Designing a nanobody against a bacterial phosphoglycerate mutase

The surface this nanobody covers is made of helices, the loops beside them and short stretches of strand, with acidic side chains scattered among hydrophobic ones. It belongs to the target, a bacterial 2,3-bisphosphoglycerate-dependent phosphoglycerate mutase. Both the structures and the binding changes are computed, not measured.

Target sequence: MAKLVLVRHGKSEWNKQNRFTGWVDVDLAPEGIEEAKKAGQKLKEAGFCFDICFSSYLKRAIKTGIIILEELDLLFIDHLKDWRFNERHYGALTGLNKDEVKAEVGEEKFLLYRRSYDVPPPPLSEDDKRHPRFDPHYKNFPVELLPNTESLKDNQIRAMAAFHERVAPLLVEGKDVLITAHGNTIRGMVKELDGISDEDIPKFEIATGIPRVYEFDEALHIKNVYNID

Starting nanobody: EVQLVESGGGLVQAGESLRLSCAASGSIDELHHVGWYRQPPGKQREGVAAIFSDDYRVYAESVKGRFAISKANAKNTVYLQMNSLRPEDTAVYYCKVTLNGKNYWGQGTQVTVSS

In silico complex, binder last:
């Protein structure tokens, strides 16, 4: 039996400012650091020990992983980063204040961009300086792989590809895995793992710093799923 | 609510093949994470194979290379092709689906492999 634990990063500075963050590499707020410590303490009290950790390319997720591993005295394990676990890319909404966008586009369209499974925000133009092609994190990537916007479905597809390629084989080997990532990324993974419909997934909440545990058998059947709250 | 019905079990000799089917009905839009378990006589249920909505497939080591899982989404049906059967494959075979975080099980179908 192998355990997978998913943790949404702690509160970031742009979460505090009510801004669409996506692929912008915003740091944890002090509150987010504390949330990550508490997540680590909860996992320690529950007796968790991980063989490997994965994070996105974004520092708020990476630092959440580091903080959790420090609380568990597991800094020595492999901590791999994979861009496919990045948050959903918000396209032209990136960096904008959510209240201001809501006022401009109206509540119905705002909720569509924020919550629907398969509707992406308006895309960035290719010369927009916010496009990932201009970000040093991705300078060695084929431009064709870099999104200019994403729906939750688009985010899910890349997150599940990373899961199947890199994480699933470890779980089949009986290794325990920690993944620190983002709200939409985890919602996309949960949608597949838990069997949640397109209609219901917008309603599924992923709180910062609350570990979600999946227990798998050797054929990757889910035996249990629960939160550590 | 979801109901799962397995079929295709039976008595066969070692080295023969069987194909199991599991039809899902009820409040289900599509199959996401679906698979097969088995319970050998006097033992606990063990996982056999799983298939994800993107057709990623996982097998227990004991059946790898001999069993193949597949699905037909239009029919909400999952299949298990079992080749080169061995006496130790004798078990009740169950299909399982995870829906909204809960596992649903079929009634099972008996597979008996004689030597």
């Amino acid at each position: 039996m192998a355990k997978l634990v998913l943790v949404r990063h702690g509160k970031s500075e742009w979460n505090k400012q009510n801004r669409f963050t996506g692929w912008v590499d915003v740091d944890l707020a002090p509150e987010g650091i504390e949330e990550a410590k508490k997540a680590g303490q909860k996992l320690k009290e529950a007796g968790f020990c991980f063989d490997i950790c994965f994070s996105s390319y974004l520092k708020r997720a990476i630092k959440t992983g580091i903080i959790i591993l420090e609380e568990l005295d597991l800094l020595f394990i492999d901590h791999l980063k994979d861009w496919r676990f990045n948050e959903r890319h918000y396209g032209a909404l990136t960096g904008l204040n959510k209240d201001e966008v809501k006022a401009e586009v109206g509540e119905e369209k705002f909720l569509l961009y924020r919550r629907s499974y398969d509707v992406p925000p308006p895309p960035l133009s290719e010369d927009d300086k916010r496009h990932p092609r201009f970000d040093p994190h991705y300078k060695n990537f084929p431009v064709e792989l870099l999104p200019n916007t994403e729906s939750l479905k688009d985010n899910q597809i890349r997150a599940m590809a990373a899961f199947h390629e890199r994480v699933a084989p470890l779980l089949v080997e009986g290794k325990d895995v920690l993944i620190t990532a983002h709200g939409n990324t985890i919602r996309g993974m949960v949608k597949e793992l838990d069997g949640i419909s397109d209609e219901d997934i917008p309603k599924f909440e992923i709180a910062t710093g609350i570990p979600r545990v999946y227990e798998f058998d050797e054929a990757l059947h889910i035996k249990n799923v629960y939160n550590i709250d | 609510e979801v109901q799962l019905v397995e079929s295709g079990g039976g008595l066969v000799q070692a080295g023969e093949s069987l194909r199991l089917s599991c039809a899902a009905s009820g409040s289900i839009d599509e199959l996401h994470h679906v698979g097969w378990y088995r319970q050998p006589p006097g033992k606990q249920r063990e996982g056999v194979a799983a298939i994800f909505s993107d057709d990623y497939r996982v097998y227990a080591e004991s059946v790898k290379g001999r069993f193949a899982i597949s699905k037909a989404n239009a029919k909400n049906t999952v299949y298990l092709q079992m080749n080169s059967l061995r006496p130790e494959d004798t078990a009740v075979y169950y299909c399982k689906v995870t829906l909204n975080g809960k596992n649903y099980w079929g009634q099972g179908t008996q597979v008996t492999v004689s030597s």

Numbering runs sequentially along each chain and follows no antibody scheme. Every replacement is in the binder, whose three binding loops are CDR1, CDR2 and CDR3.

Round 1. The starting design receives phenylalanine in place of His32, which rests on target Gly195, and alanine in place of Tyr56, which lies against target His164 and Ala168 and hydrogen-bonds to the His164 backbone. The pair is a large predicted loss for binding. Phe32 extends to target Ile196 and Ser197, but Ala56 gives up the hydrogen bond and Ala168. Losing the CDR2 ring plausibly outweighs any benefit in CDR1, and the start remains the running best.

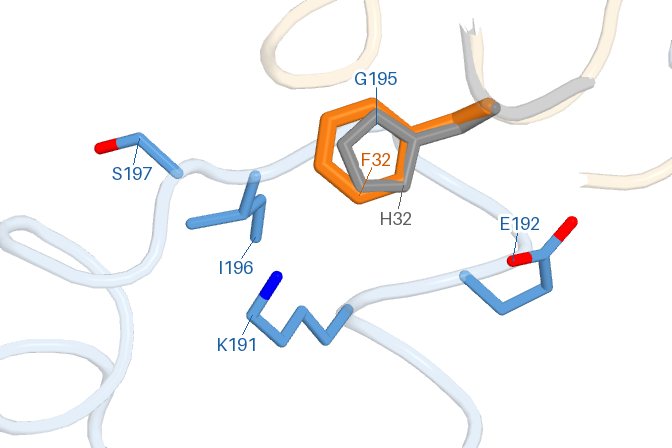
Phenylalanine in place of His32 near target Gly195, Ile196 and Ser197, with the old side chain gray, the new one orange and target residues blue. These views use one predicted model apiece and draw its polar contacts as dashes; the text follows the consensus of the predictions, so the two can differ.

Round 2. Glycine goes in place of Val58, which contacts target Ala219 and Leu220, and arginine in place of Thr98, which contacts target Asp194. Predicted affinity for the target: improved. In CDR3, Arg98 forms a salt bridge with Asp194 and a hydrogen bond to the backbone of target Leu193. In CDR2, Gly58 makes little contact, but binder Tyr56 now reaches Leu220, and binder Ala60 and Glu61 meet target Glu218. Charge pairing, a closer fit or both may repay the hydrogen bonds lost by binder Tyr37 and Asn103. Both replacements carry forward.

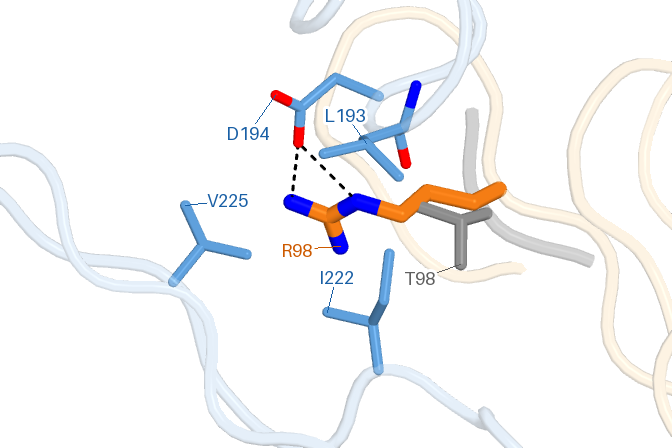
Arginine in place of Thr98, with target Leu193, Asp194, Ile222 and Val225.

Round 3. Phenylalanine goes in place of Lys96, which hydrogen-bonds to the backbone of target Ile222, and lysine in place of Arg98, the partner of target Leu193 and Asp194. What this does to predicted binding is weaken it. Phe96 only grazes target His221, while Lys98 touches Asp194 without the salt bridge or hydrogen bond. Positive charge alone may not substitute for arginine's long, forked side chain, though either replacement could be responsible.

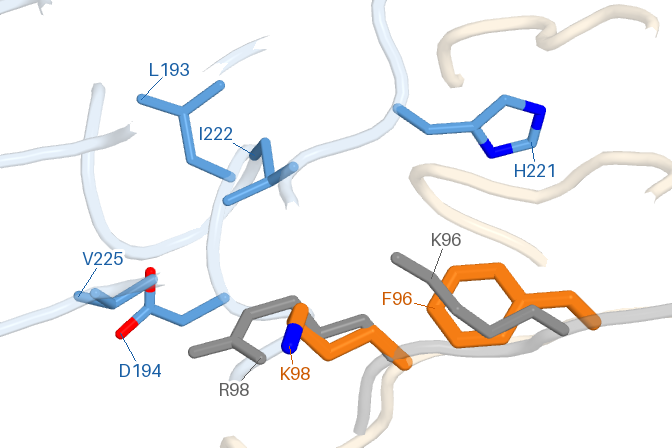
Lysine in place of Arg98 and phenylalanine in place of Lys96, with target Asp194, His221 and Ile222.

Round 4. Alanine goes in place of Val34, which has no lasting target contact, and asparagine in place of Leu99, which brushes target Asp194 and Gly195. The pair is a predicted gain for binding and joins the running best. Neither new residue engages the target more than before, although binder Arg98 now leans on target Ile222. The direct contacts do not explain this result.

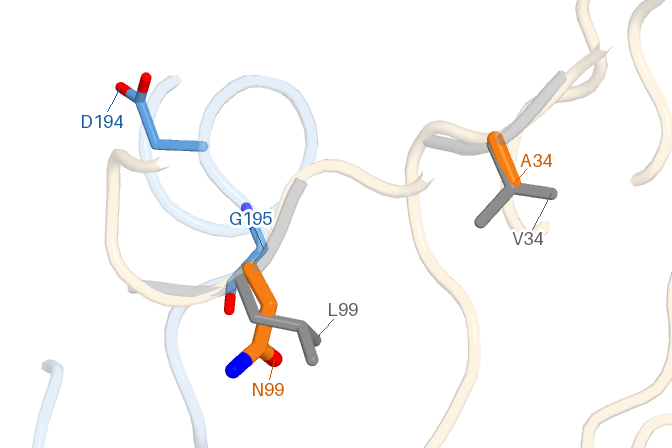
Asparagine in place of Leu99 and alanine in place of Val34, with target Asp194 and Gly195.

Round 5. Methionine goes in place of Phe52, whose CDR2 ring sits among target Phe163, His164, Glu192, Leu193 and Leu220, and lysine in place of Asn99, which skims target Asp194 and Gly195. Computed affinity: greatly worsened. Met52 keeps only His164 and Glu192, and Lys99 stays peripheral. The likely cost is that a flexible chain fills this partly hydrophobic pocket less well than a flat ring.

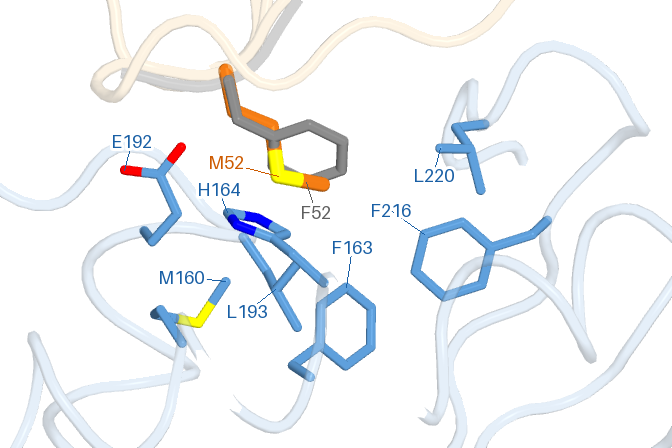
Methionine in place of Phe52, with target Phe163, His164, Glu192, Leu193 and Leu220.

Round 6. Tyrosine goes in place of Asp29, a CDR1 residue near the similarly charged target Glu199, and glutamine in place of Phe52, the ring between target Phe163 and Leu220. Their modelled effect on binding is to weaken it sharply. No reliable arrangement of the complex emerges, so new contacts cannot be read. A polar amide probably suits the hydrophobic neighbors poorly, but Tyr29 may also contribute.

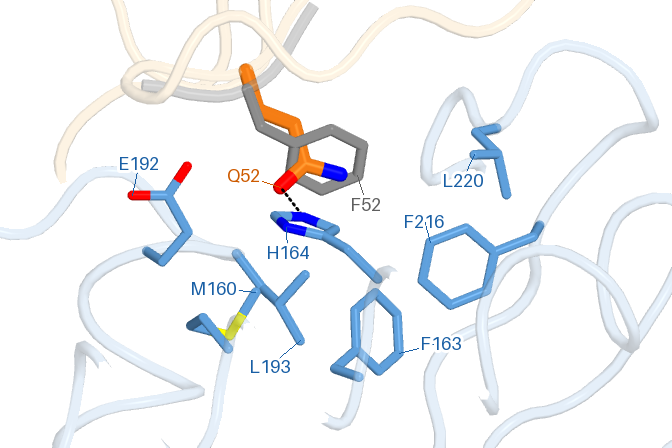
Glutamine in place of Phe52, with target Phe163, Leu193 and Leu220.

Round 7. Glutamine goes in place of His32, now against target Glu192 and Gly195, and tyrosine in place of Phe52, in its pocket beside target Leu193. The combination is a large computed loss for binding. Again the binder cannot be placed with confidence. The pocket may lack room for tyrosine's hydroxyl, but that is a guess, since position 32 also changes.

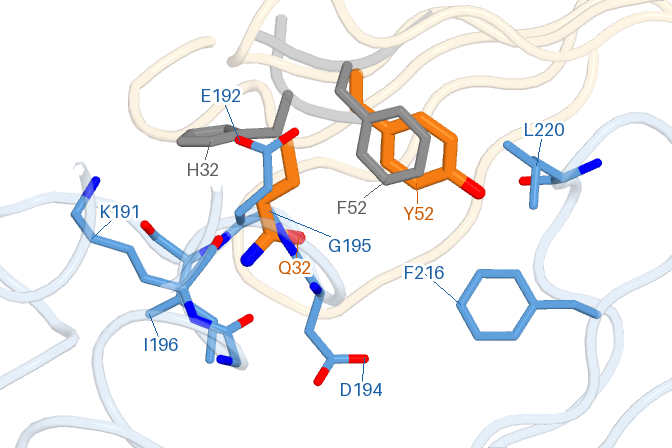
Tyrosine in place of Phe52 and glutamine in place of His32, overlaid on the earlier design's pose, with target Glu192, Gly195 and Leu220.

Round 8. Methionine goes in place of Lys96, the hydrogen-bond donor to target Ile222, and serine in place of Gly101, whose backbone bonds to that of target Asp194. Expected affinity: worsened. Ser101 preserves its backbone bond, whereas Met96 loses Ile222 and scarcely reaches target His221. Like phenylalanine, methionine has no side-chain donor, which may explain the decline. Binder Asp29 also moves near target Asp198, a possible repulsion.

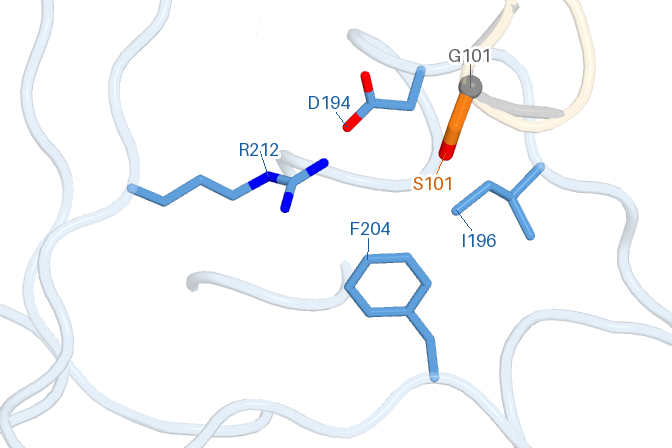
Serine in place of Gly101, with target Asp194 and Ile196.

Round 9. Isoleucine goes in place of Gly58, which hardly meets target Ala219 and Leu220, and methionine in place of Arg98, which bonds to target Leu193 and Asp194 and lies along Ile222 and Val225. What the pair does to predicted binding is weaken it greatly. Met98 still touches Asp194 and Ile222 but makes neither polar bond. Ile58 presses on target Val172, Ala219 and Leu220, while the binder loses target Glu218. Both the missing charge and the added bulk may matter.

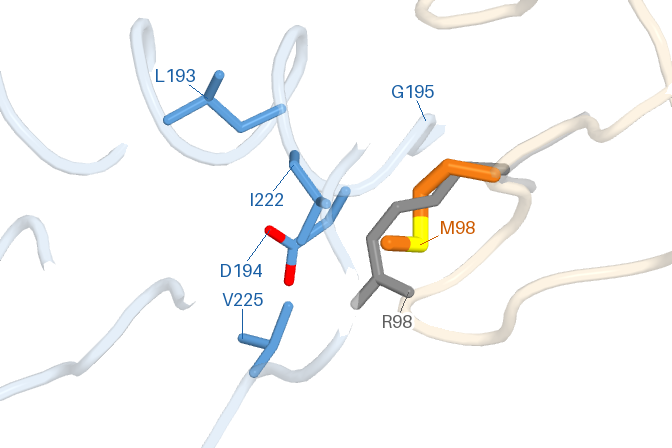
Methionine in place of Arg98, with target Leu193, Asp194 and Ile222.

Round 10. Leucine goes in place of Phe52 and lysine in place of Tyr56, two rings that both touch target His164 and Leu220. This is a large predicted loss for binding. Leu52 shifts to target Ala168, Phe216 and Leu220, Lys56 meets only target Pro169, and binder Ser53 loses its hydrogen bonds to target Glu192. Together, the rings appear to hold CDR2 in position.

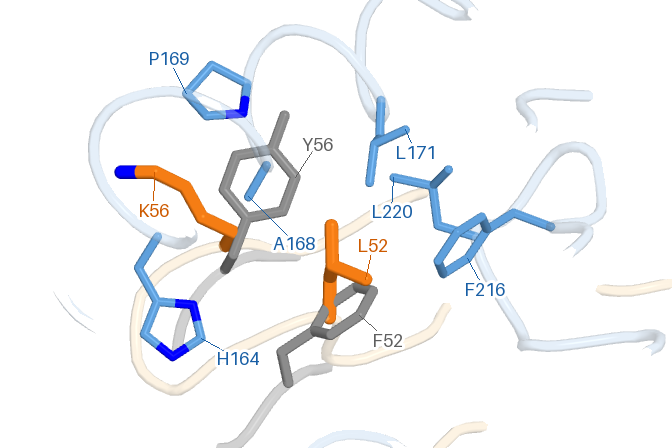
Leucine in place of Phe52 and lysine in place of Tyr56, with the old binder overlaid on the new pose near target Ala168, Pro169 and Leu220.

Round 11. Glycine goes in place of Tyr56, which spans target His164, Ala168 and Leu220, and isoleucine in place of Gly58, at the edge of target Ala219 and Leu220. Modelled affinity: much worsened. Ile58 settles against those two residues, but Gly56 retains only a trace of contact with His164, and binder Phe52 loses target Phe163 and Leu220. The tyrosine may therefore also support the neighboring ring.

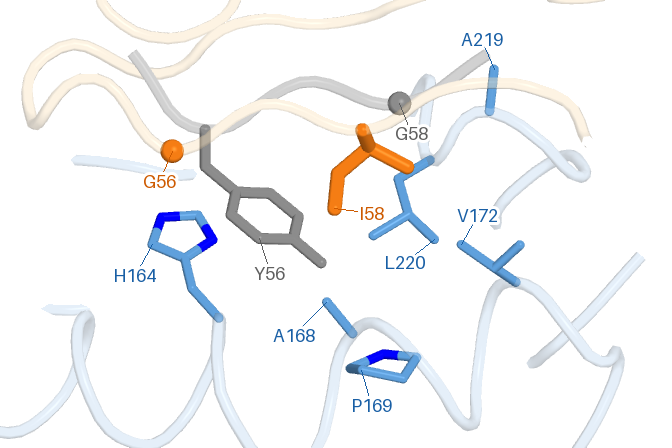
Glycine in place of Tyr56 and isoleucine in place of Gly58, with target His164, Ala168, Ala219 and Leu220.

Round 12. Serine goes in place of His32, which rests on target Glu192 and Gly195, and isoleucine in place of Gly58, which grazes target Ala219 and Leu220. Their computed effect on binding is to weaken it severely. Ser32 nearly loses both partners. Ile58 makes the same contacts as in round 9, and target Glu218 is again released. Isoleucine may prop the surfaces apart, although it is not tested alone.

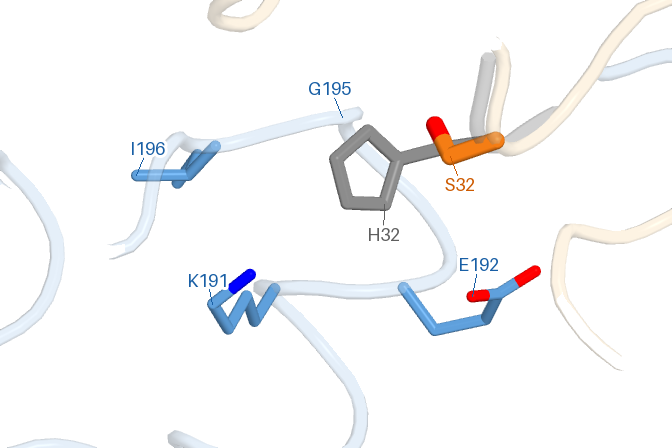
Serine in place of His32, with target Glu192 and Gly195.

Round 13. Glutamine goes in place of Arg98, the salt-bridge partner of target Asp194, and aspartate in place of Asn100, whose backbone bonds to target Asp194 and Gly195. The pair is a large predicted loss for binding. Gln98 merely touches Asp194, while Asp100 keeps only the Gly195 bond and sits near target Asp200. A more negative CDR3 probably suits this acidic patch poorly.

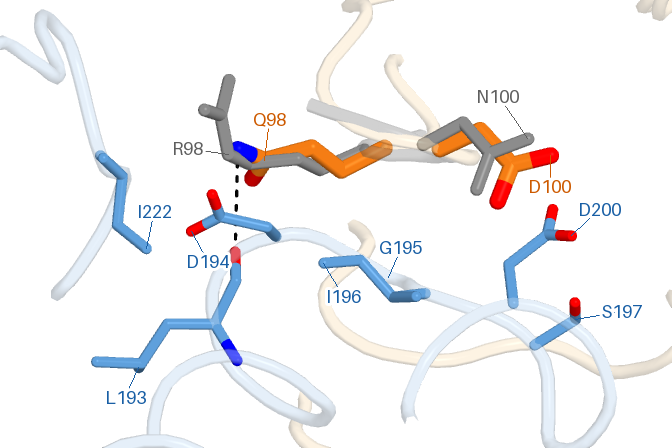
Glutamine in place of Arg98 and aspartate in place of Asn100, with target Asp194, Gly195 and Asp200.

Round 14. Arginine goes in place of Glu30, a CDR1 acid close to target Asp198, and serine in place of Arg57, which brushes target Leu220. Predicted affinity for the target: improved, so both are kept. Arg30 forms a salt bridge with Asp198, despite lying near the positive target Lys191, and binder Asn100 gains a hydrogen bond to the backbone of target Ser197. Ser57 remains marginal. Turning repulsion into attraction is the likeliest explanation, though the two replacements are not separated.

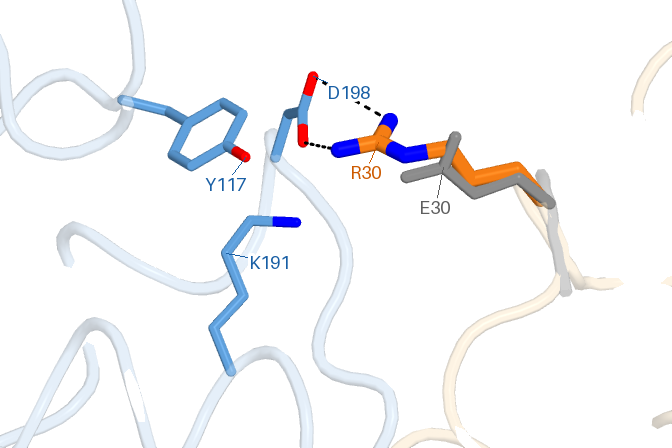
Arginine in place of Glu30, with target Tyr117, Lys191 and Asp198.

The round 14 design is the best overall and is predicted to bind far better than the start. It carries Arg30, Ala34, Ser57, Gly58, Arg98 and Asn99.

Final nanobody: EVQLVESGGGLVQAGESLRLSCAASGSIDRLHHAGWYRQPPGKQREGVAAIFSDDYSGYAESVKGRFAISKANAKNTVYLQMNSLRPEDTAVYYCKVRNNGKNYWGQGTQVTVSS

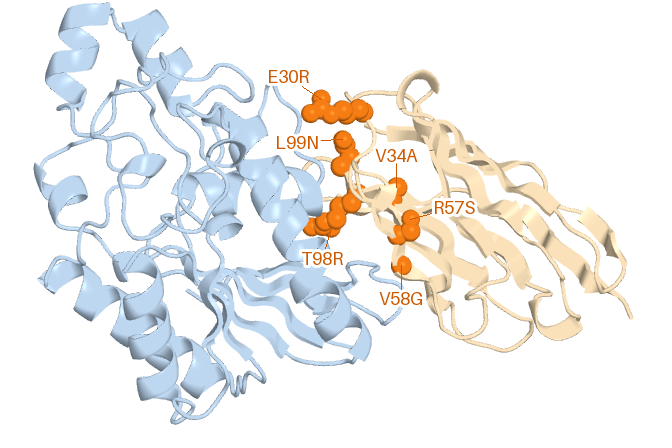
The whole final complex, with the target pale blue, the binder pale orange and side chains that differ from the start as orange spheres.

What this target wants must be inferred from paired replacements. In CDR2, the predictions favor phenylalanine at 52 for the pocket lined by target Phe163, Leu193 and Leu220, tyrosine at 56 for packing and hydrogen bonding at target His164, and glycine at 58 for a close approach. Facing the acidic patch, they favor arginine at binder positions 98 and 30, paired with target Asp194 and Asp198. They also favor keeping binder His32, the Lys96 donor, and the backbone bonds of Asn100 and Gly101. They disfavor designs that exchange either CDR2 ring, add bulk at 58, put a hydrophobic residue at 96 or make CDR3 more negative.